# Minibinder variants against ribosomal protein uL10

The target is large ribosomal subunit protein uL10 from Rhodospirillum rubrum.

Target sequence: MNREEKKELVSELNSLFGEASACVVTHYKGMTVAELEQLRKGMRAAGASFRVTKNRITRLALADTPFEGLADLFTGPTAIAISKDPVAPAKVCVEFAKKNEKLVILGGAMQGNVLDKQGIEALAKLPSLDELRGRLIGMITTPATRIAGVTQAPAAQLARVFNAYATKEEAA

Starting binder: ESREEMMEGVRILIRQVERNLRQKQREYARNRDDEHEAAKLREKMEQSREALRELREELAKLS

In silico complex, binder last:
């Protein structure tokens, strides 16, 4: 892979991490092609994806994303389960690993918080996935979205959010 | 999952998010002279505090 191809792959993965809410890191050594396809199918059905990763490329791609803390997990034969859904990767991985011990969960992250294997297992067991998704994503980051369709005038709220966002980007 | 198992799961998550917050606070202390990096870390710390608030509310509901 030449320098330009590596840069494009790093950029593509960086965008994937930047858009995601959750990622689980696994080892998949010894899994057959059929087993991997079954896992990929289960991920797609839950609104997630499963992707074998190149460790050096992935470590570079983590920069400036909520998943920077995962860098040390990328050793050996790694793959990620990743989604905009904060619990789907954990749920599918944990359920699959119960039936197939070749899938080894190393850890992951949810909304900027690094979790070890025990944390990923706990996330998969939460009783109210839809309510949790709403609390951790929608209520925190987008007041205007939550109050869209209400009579309030959101312009002042938007200006404050936009100013914070704009000054953060200029710091680089 | 039983109520007790769900409560234990939420406690595990609380401990891990608390660890994340402490790490971000240490990074903030090391980077306080870089105003833009410090601002990014304050935002990340607030994200962790919000997650803790939600998890503690969930634990209280289960109790």
């Amino acid at each position: 892979m030449n320098r330009e191809e590596k840069k494009e792959l790093v950029s593509e993965l960086n965008s994937l991490f930047g858009e995601a809410s959750a990622c689980v890191v696994t080892h998949y050594k010894g899994m057959t092609v059929a087993e991997l396809e079954q896992l990929r199918k289960g991920m797609r059905a839950a609104g997630a994806s499963f992707r074998v990763t190149k460790n050096r490329i992935t470590r570079l791609a983590l920069a400036d994303t909520p998943f920077e803390g995962l860098a040390d997990l990328f050793t050996g034969p790694t793959a990620i389960a990743i989604s905009k859904d904060p619990v789907a990767p954990a749920k599918v991985c944990v359920e699959f690993a119960k039936k197939n011990e070749k899938l080894v969960i190393l850890g992951g992250a949810m909304q900027g918080n690094v979790l070890d294997k025990q944390g990923i297992e706990a996330l998969a067991k939460l009783p109210s996935l839809d309510e949790l998704r709403g609390r951790l994503i929608g209520m925190i980051t987008t007041p205007a979205t939550r109050i869209a369709g209400v009579t309030q005038a959101p312009a002042a709220q938007l200006a404050r959010v936009f100013n914070a966002y704009a000054t953060k980007e200029e710091a680089a | 999952e039983s109520r007790e198992e769900m409560m234990e799961g939420v406690r595990i998550l609380i401990r891990q998010v608390e660890r994340n917050l402490r790490q971000k606070q240490r990074e903030y202390a090391r980077n306080r002279d870089d105003e833009h990096e410090a601002a990014k870390l304050r935002e990340k710390m607030e994200q962790s505090r919000e997650a803790l608030r939600e998890l503690r509310e969930e634990l209280a509901k289960l109790s």

All structures and binding outcomes here are computed predictions, not measurements.

## N20->S and H36->I

The mutant with N20->S and H36->I is classified as affinity-reducing in the prediction. On binder helix 1, N20 packs against target N113 and V114 and hydrogen-bonds to the V114 backbone. The shorter serine engages only N113. Binder position 36, on helix 2, has no steady contact before or after, so the lost backbone bond is the likelier cause, though the edits are not separated.

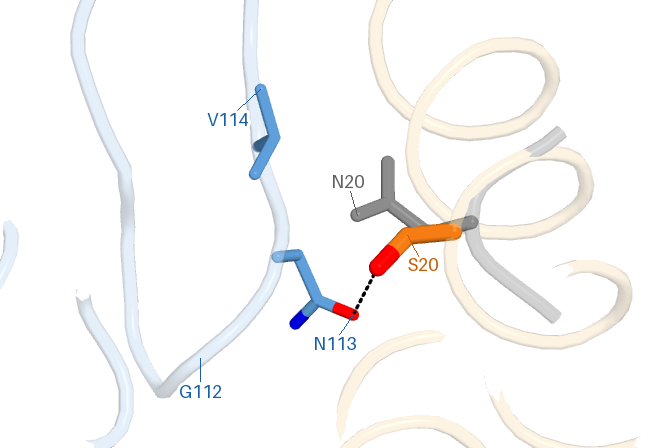
N20->S near target G112, N113 and V114, with the old side chain gray, the new one orange and target residues blue. These views use one predicted model apiece and draw its polar contacts as dashes; a bond that most other predictions lack is treated as absent in the text.

## E50->M

With E50->M, the modelled complex seems about as tightly bound as the start. E50, on binder helix 2, has no steady partner, while methionine rests against target Q157. The added contact brings no clear gain, and the edit is not kept.

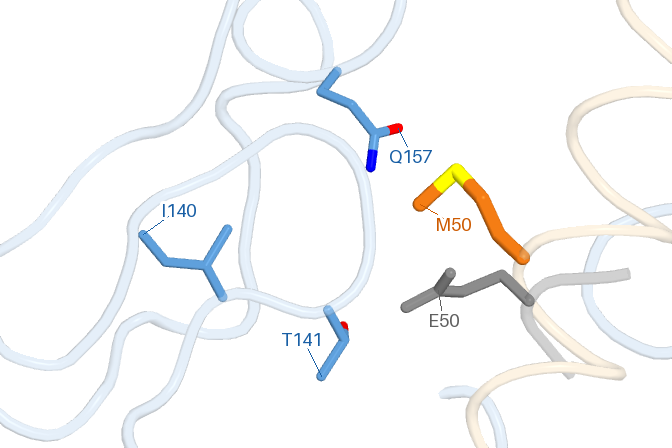
E50->M with target I140, T141 and Q157.

## H36->E and S48->Q

Predicted affinity is flat for H36->E with S48->Q. Binder position 36 still makes no lasting contact. On helix 2, glutamine preserves the hydrogen bond from binder S48 to target N113, suggesting that a longer polar side chain is acceptable. The pose shifts, and binder K24 loses its bond to the target G112 backbone.

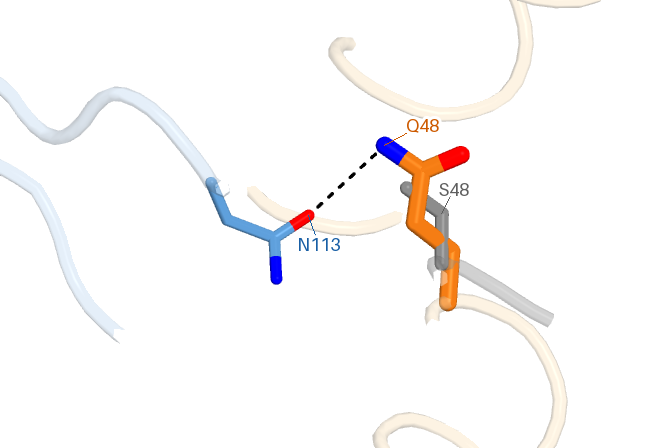
S48->Q beside target N113.

## Q16->H

The Q16->H mutant is predicted to bind far less tightly than the best design so far, still the start. Q16, on binder helix 1, packs against target L115 and hydrogen-bonds to both the backbone and side chain of D116. Histidine adds packing and keeps the side-chain bond but loses the backbone one. Its rigid ring probably cannot match the geometry of the flexible amide.

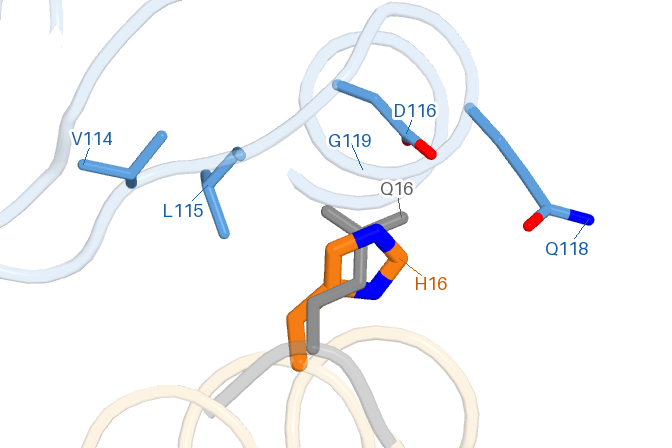
Q16->H among target L115, D116 and G119.

## V17->H and N20->L

The computed effect of V17->H with N20->L is strongly detrimental. Both original helix 1 residues lie against target N113, and binder N20 also bonds to the target V114 backbone. The mutant cannot be placed reliably, so its contacts are unknown. Leucine cannot form that side-chain hydrogen bond, and histidine may crowd the space valine fills.

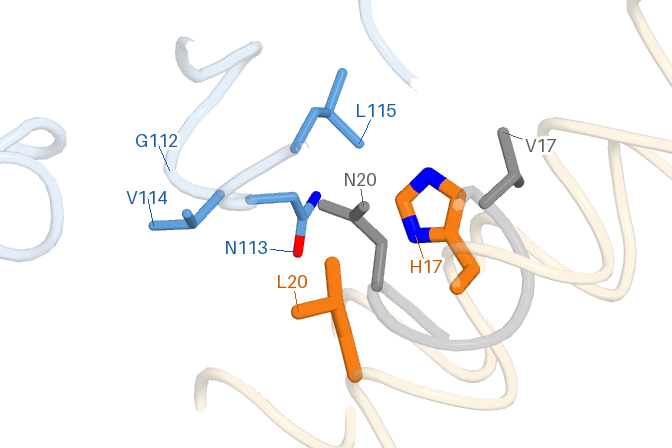
V17->H and N20->L with target G112, N113, V114 and L115.

## K24->Y

For K24->Y, the predicted call is no real difference. K24, on binder helix 1, hydrogen-bonds to the backbone of target G112, a loop residue. Tyrosine keeps that bond in a shifted pose, so a positive charge appears unnecessary here.

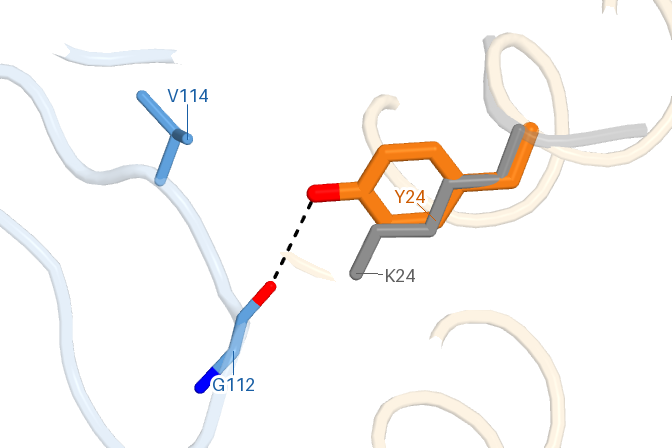
K24->Y near target G112 and V114, with the old binder laid onto the new pose.

## K24->Q

The prediction classes K24->Q as strongly affinity-reducing. Glutamine loses the bond to target G112, perhaps because it lacks the reach of lysine or tyrosine. Binder L13, Q16 and N20 also lose packing against target L123, L115 and N113, respectively. This wider loosening may matter more, since the mutant containing S48->Q loses the same bond without penalty.

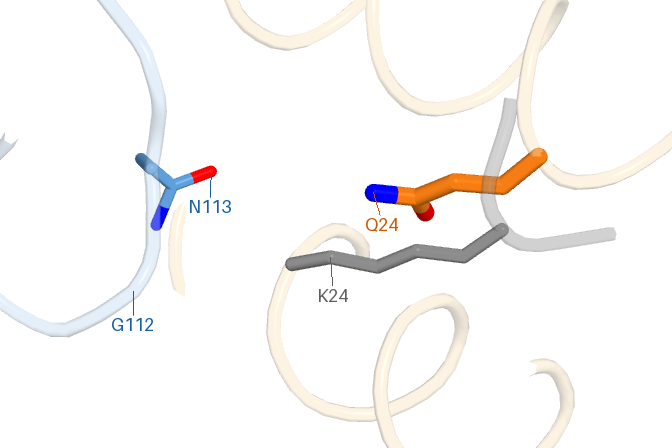
K24->Q with target G112 and N113.

## Q16->L and E54->Q

With Q16->L and E54->Q, the modelled complex seems much more loosely bound. Leucine removes the amide that bonds to target D116, while glutamine on helix 2 removes the charge behind a salt bridge to target R135. No dependable pose emerges, and the loss cannot be assigned to either edit alone.

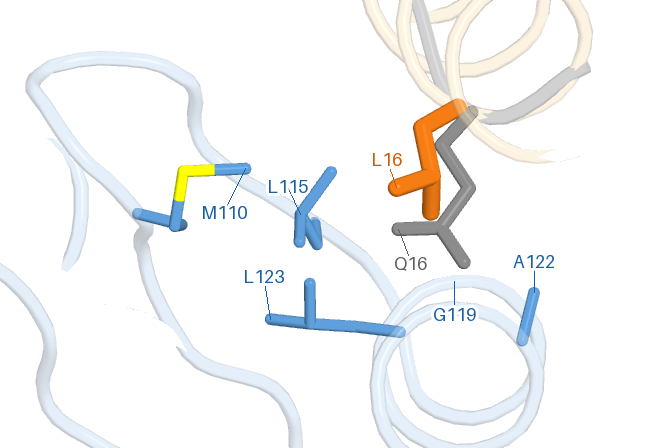
Q16->L near target M110, L115, A122 and L123, with the old binder overlaid on the new pose.

## K44->L and E50->N

Predicted affinity goes up with K44->L and E50->N, both on helix 2. Binder position 44 trades a salt bridge with target E68 for packing against target P66, while position 50 remains without a steady partner. Leucine against a proline ring may be worth more than a charge pair competing with water, but neither edit is tested alone. Both are carried forward in the best design so far.

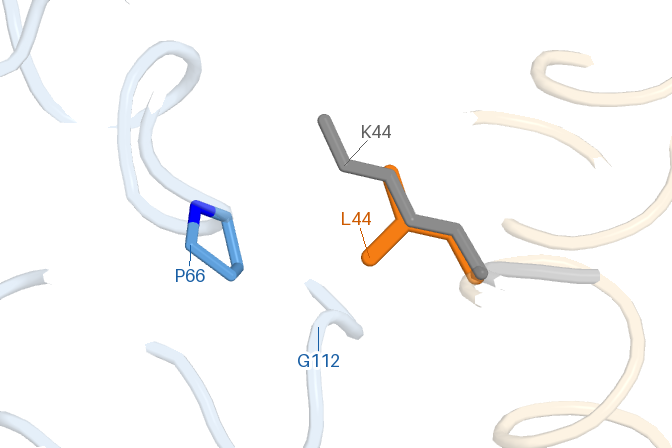
K44->L near target P66 and G112, with the old binder overlaid on the new pose.

## Q47->M

The Q47->M mutant is expected to bind more tightly than the best design so far. Binder Q47, one helical turn from L44, only grazes target Q111 and G112. Methionine settles against target P66 and Q111, plausibly extending a nonpolar patch across the two loops. The edit is kept.

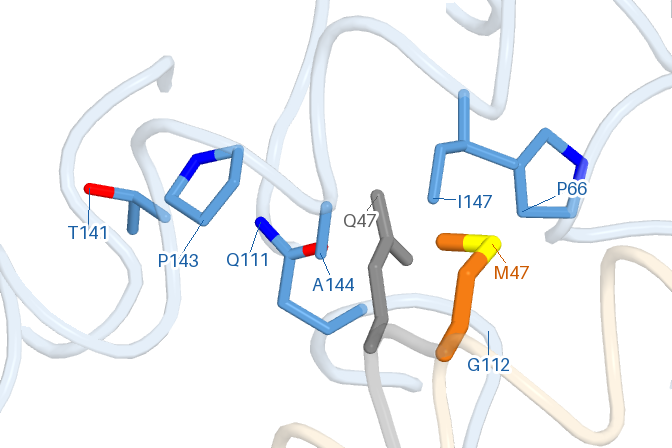
Q47->M with target residues including P66, Q111 and G112.

## I12->K

The predicted effect of I12->K on binding is severely detrimental. I12, on binder helix 1, packs against Q118 and A122 of a target helix, whereas lysine merely brushes Q118. The pose moves, and binder L13 loses target L123 and L126. A long, charged side chain seems a poor substitute for compact nonpolar packing.

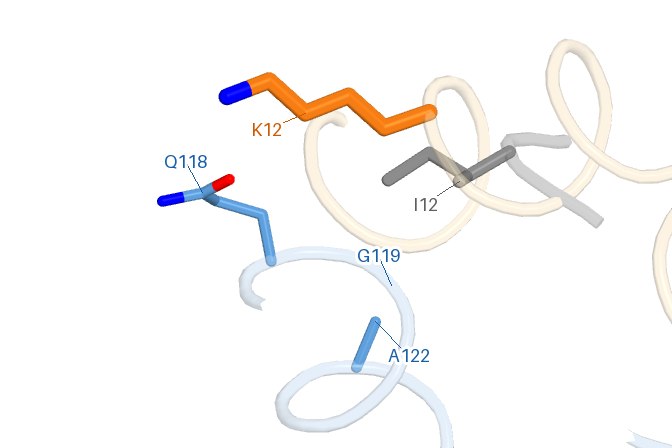
I12->K facing target Q118, G119 and A122.

## E46->Y

For E46->Y, the computed call is essentially no change. Neither residue makes steady target contact from this spot on helix 2, which fits the result. Salt bridges appear from binder E1 and E57 to target K125 and R135, respectively, without evident benefit.

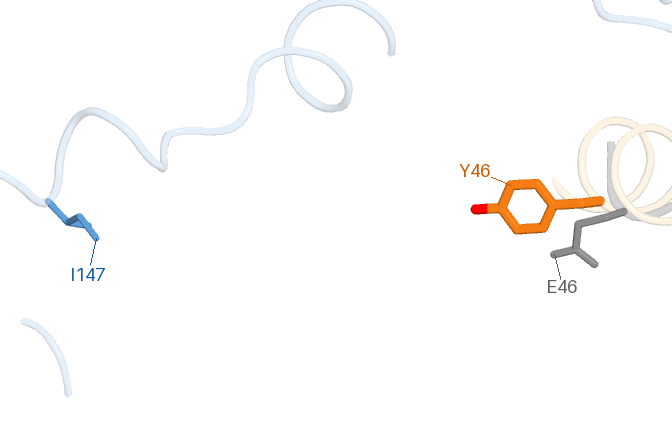
E46->Y with target I147.

## S48->M

The S48->M mutant falls in the strongly affinity-reducing class of predictions. Methionine touches target N113 but gives up serine's hydrogen bond. The pose shifts, and binder I12, N20 and K24 each lose a contact. Since glutamine is tolerated here in the starting design, lost polarity is a likelier explanation than size alone.

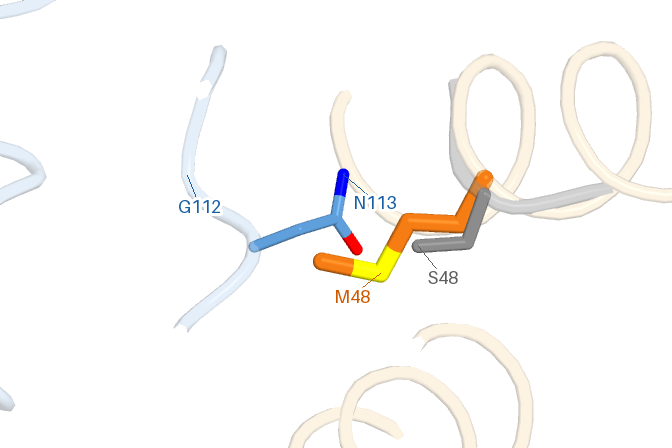
S48->M near target G112 and N113, with the old binder overlaid on the new pose.

## E1->W and H36->Y

With E1->W and H36->Y, the predicted complex seems about as tightly bound. At the binder's N-terminus, tryptophan lies against target K125 as glutamate does. Binder H36 hydrogen-bonds to target D64 in the best design so far, and tyrosine keeps that bond and adds packing. Retaining both partners may explain the tolerance despite a shifted pose. Neither edit is kept.

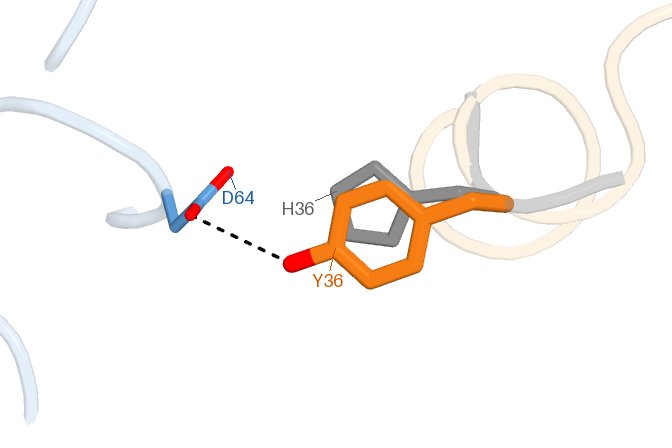
H36->Y beside target D64, with the old binder overlaid on the new pose.

## N20->L

Predicted affinity drops sharply with N20->L alone, and the mutant has no trustworthy pose. Leucine is close to asparagine in size, but its side chain cannot bond to the target V114 backbone. Together with the earlier serine mutant, this points to that hydrogen bond as an anchor.

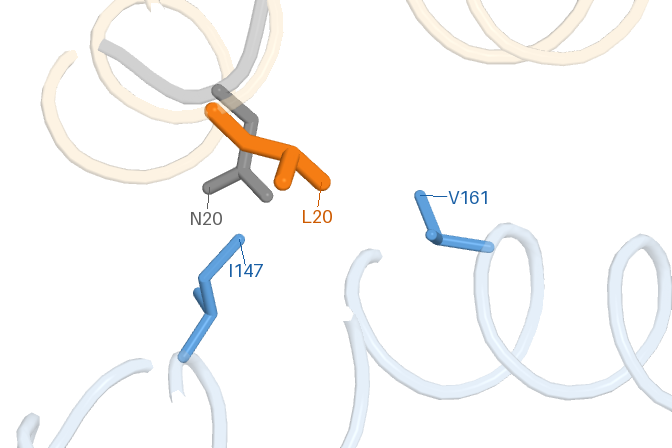
N20->L with target I147 and V161, the old binder overlaid on the new pose.

## M6->W

The M6->W mutant is modelled as binding about as tightly as the best design so far. Early in binder helix 1, M6 contacts target P127, and the larger tryptophan covers L126 too. Meanwhile, binder L44 loses target P66, which may offset the extra packing. Methionine stays.

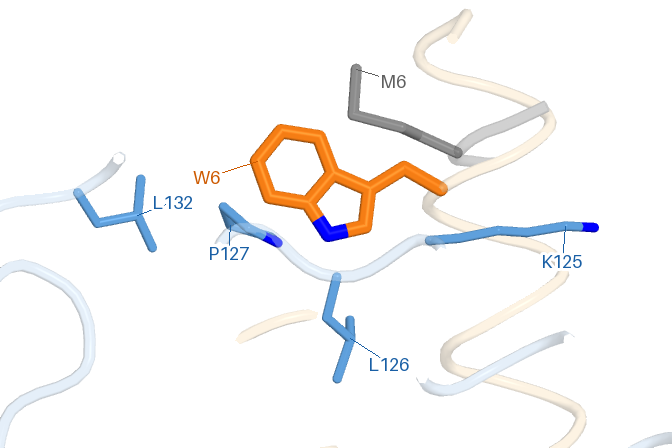
M6->W among target K125, L126, P127 and L132.

## E58->M

The computed effect of E58->M is slightly favorable. Late in binder helix 2, E58 has no steady partner, and methionine only just reaches target L126 in a shifted pose. So light a contact does not clearly explain the gain. The edit joins the best design so far.

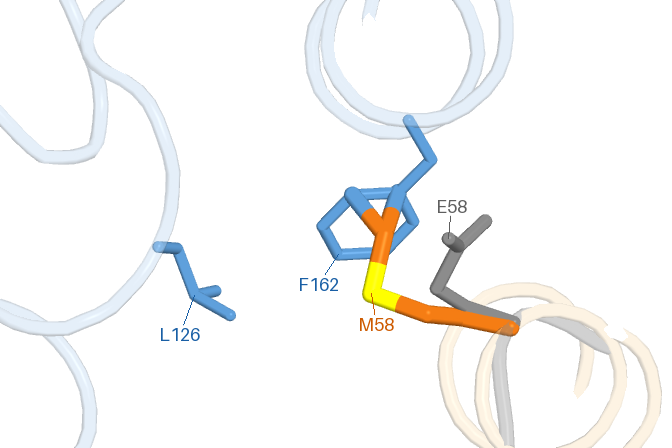
E58->M near target L126 and F162, with the old binder overlaid on the new pose.

## E46->R

For E46->R, the predicted call is no appreciable difference. Glutamate has no steady contact, and arginine only skims target M139, I140 and T141 as the pose shifts. With acidic, aromatic and basic residues faring alike, binder position 46 appears peripheral.

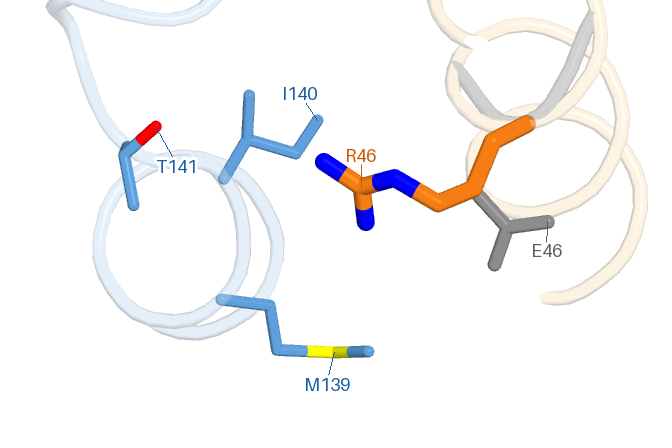
E46->R near target M139, I140 and T141, with the old binder overlaid on the new pose.

## Q16->Y

The Q16->Y mutant is predicted to be affinity-reducing. Tyrosine packs against target L115, D116 and G119 and hydrogen-bonds to D116 and Q118, yet misses the D116 backbone, as histidine does. The pose shifts, and binder I12, L13 and N20 each lose some packing. The ring's extra contacts apparently do not replace glutamine's fit.

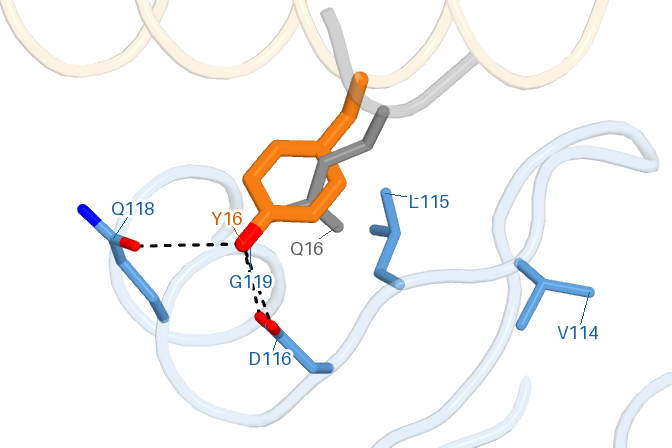
Q16->Y among target L115, D116, Q118 and G119.

## The design with K44->L, Q47->M, E50->N and E58->M

The best design overall carries these four helix 2 edits. It is predicted to bind far better than the start, and its interface is modelled with confidence.

Final binder: ESREEMMEGVRILIRQVERNLRQKQREYARNRDDEHEAAKLRELMEMSRNALRELREMLAKLS

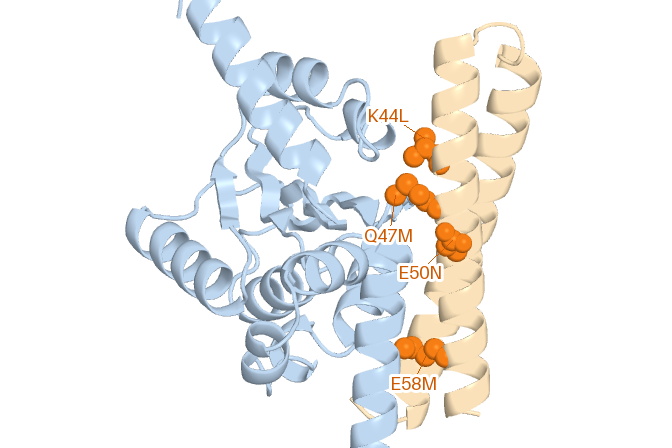
The whole final complex, with the target pale blue, the binder pale orange and side chains that differ from the start as orange spheres.

## What this target wants from a binder

On binder helix 1, the predictions favor nonpolar I12 and L13 against the target helix around A122, followed by side chains that hydrogen-bond to the target backbone. These are the amides of binder Q16 and N20, reaching target D116 and V114, and a long donor such as lysine or tyrosine at position 24, reaching target G112.

On helix 2, they favor methionine at 47 against target P66 and Q111, and a polar residue at 48 that bonds to target N113. Binder L44 shares the proline patch, although its benefit is seen only together with E50->N. Methionine at 58 helps slightly, while the changes tried at binder positions 1, 6, 36 and 46 bring no gain.

The predictions argue against lysine at binder position 12, rings at 16, leucine at 20, glutamine at 24 and methionine at 48. They favor adding nonpolar packing where the binder is only loosely engaged, while leaving the hydrogen bonds from positions 16, 20 and 48 intact.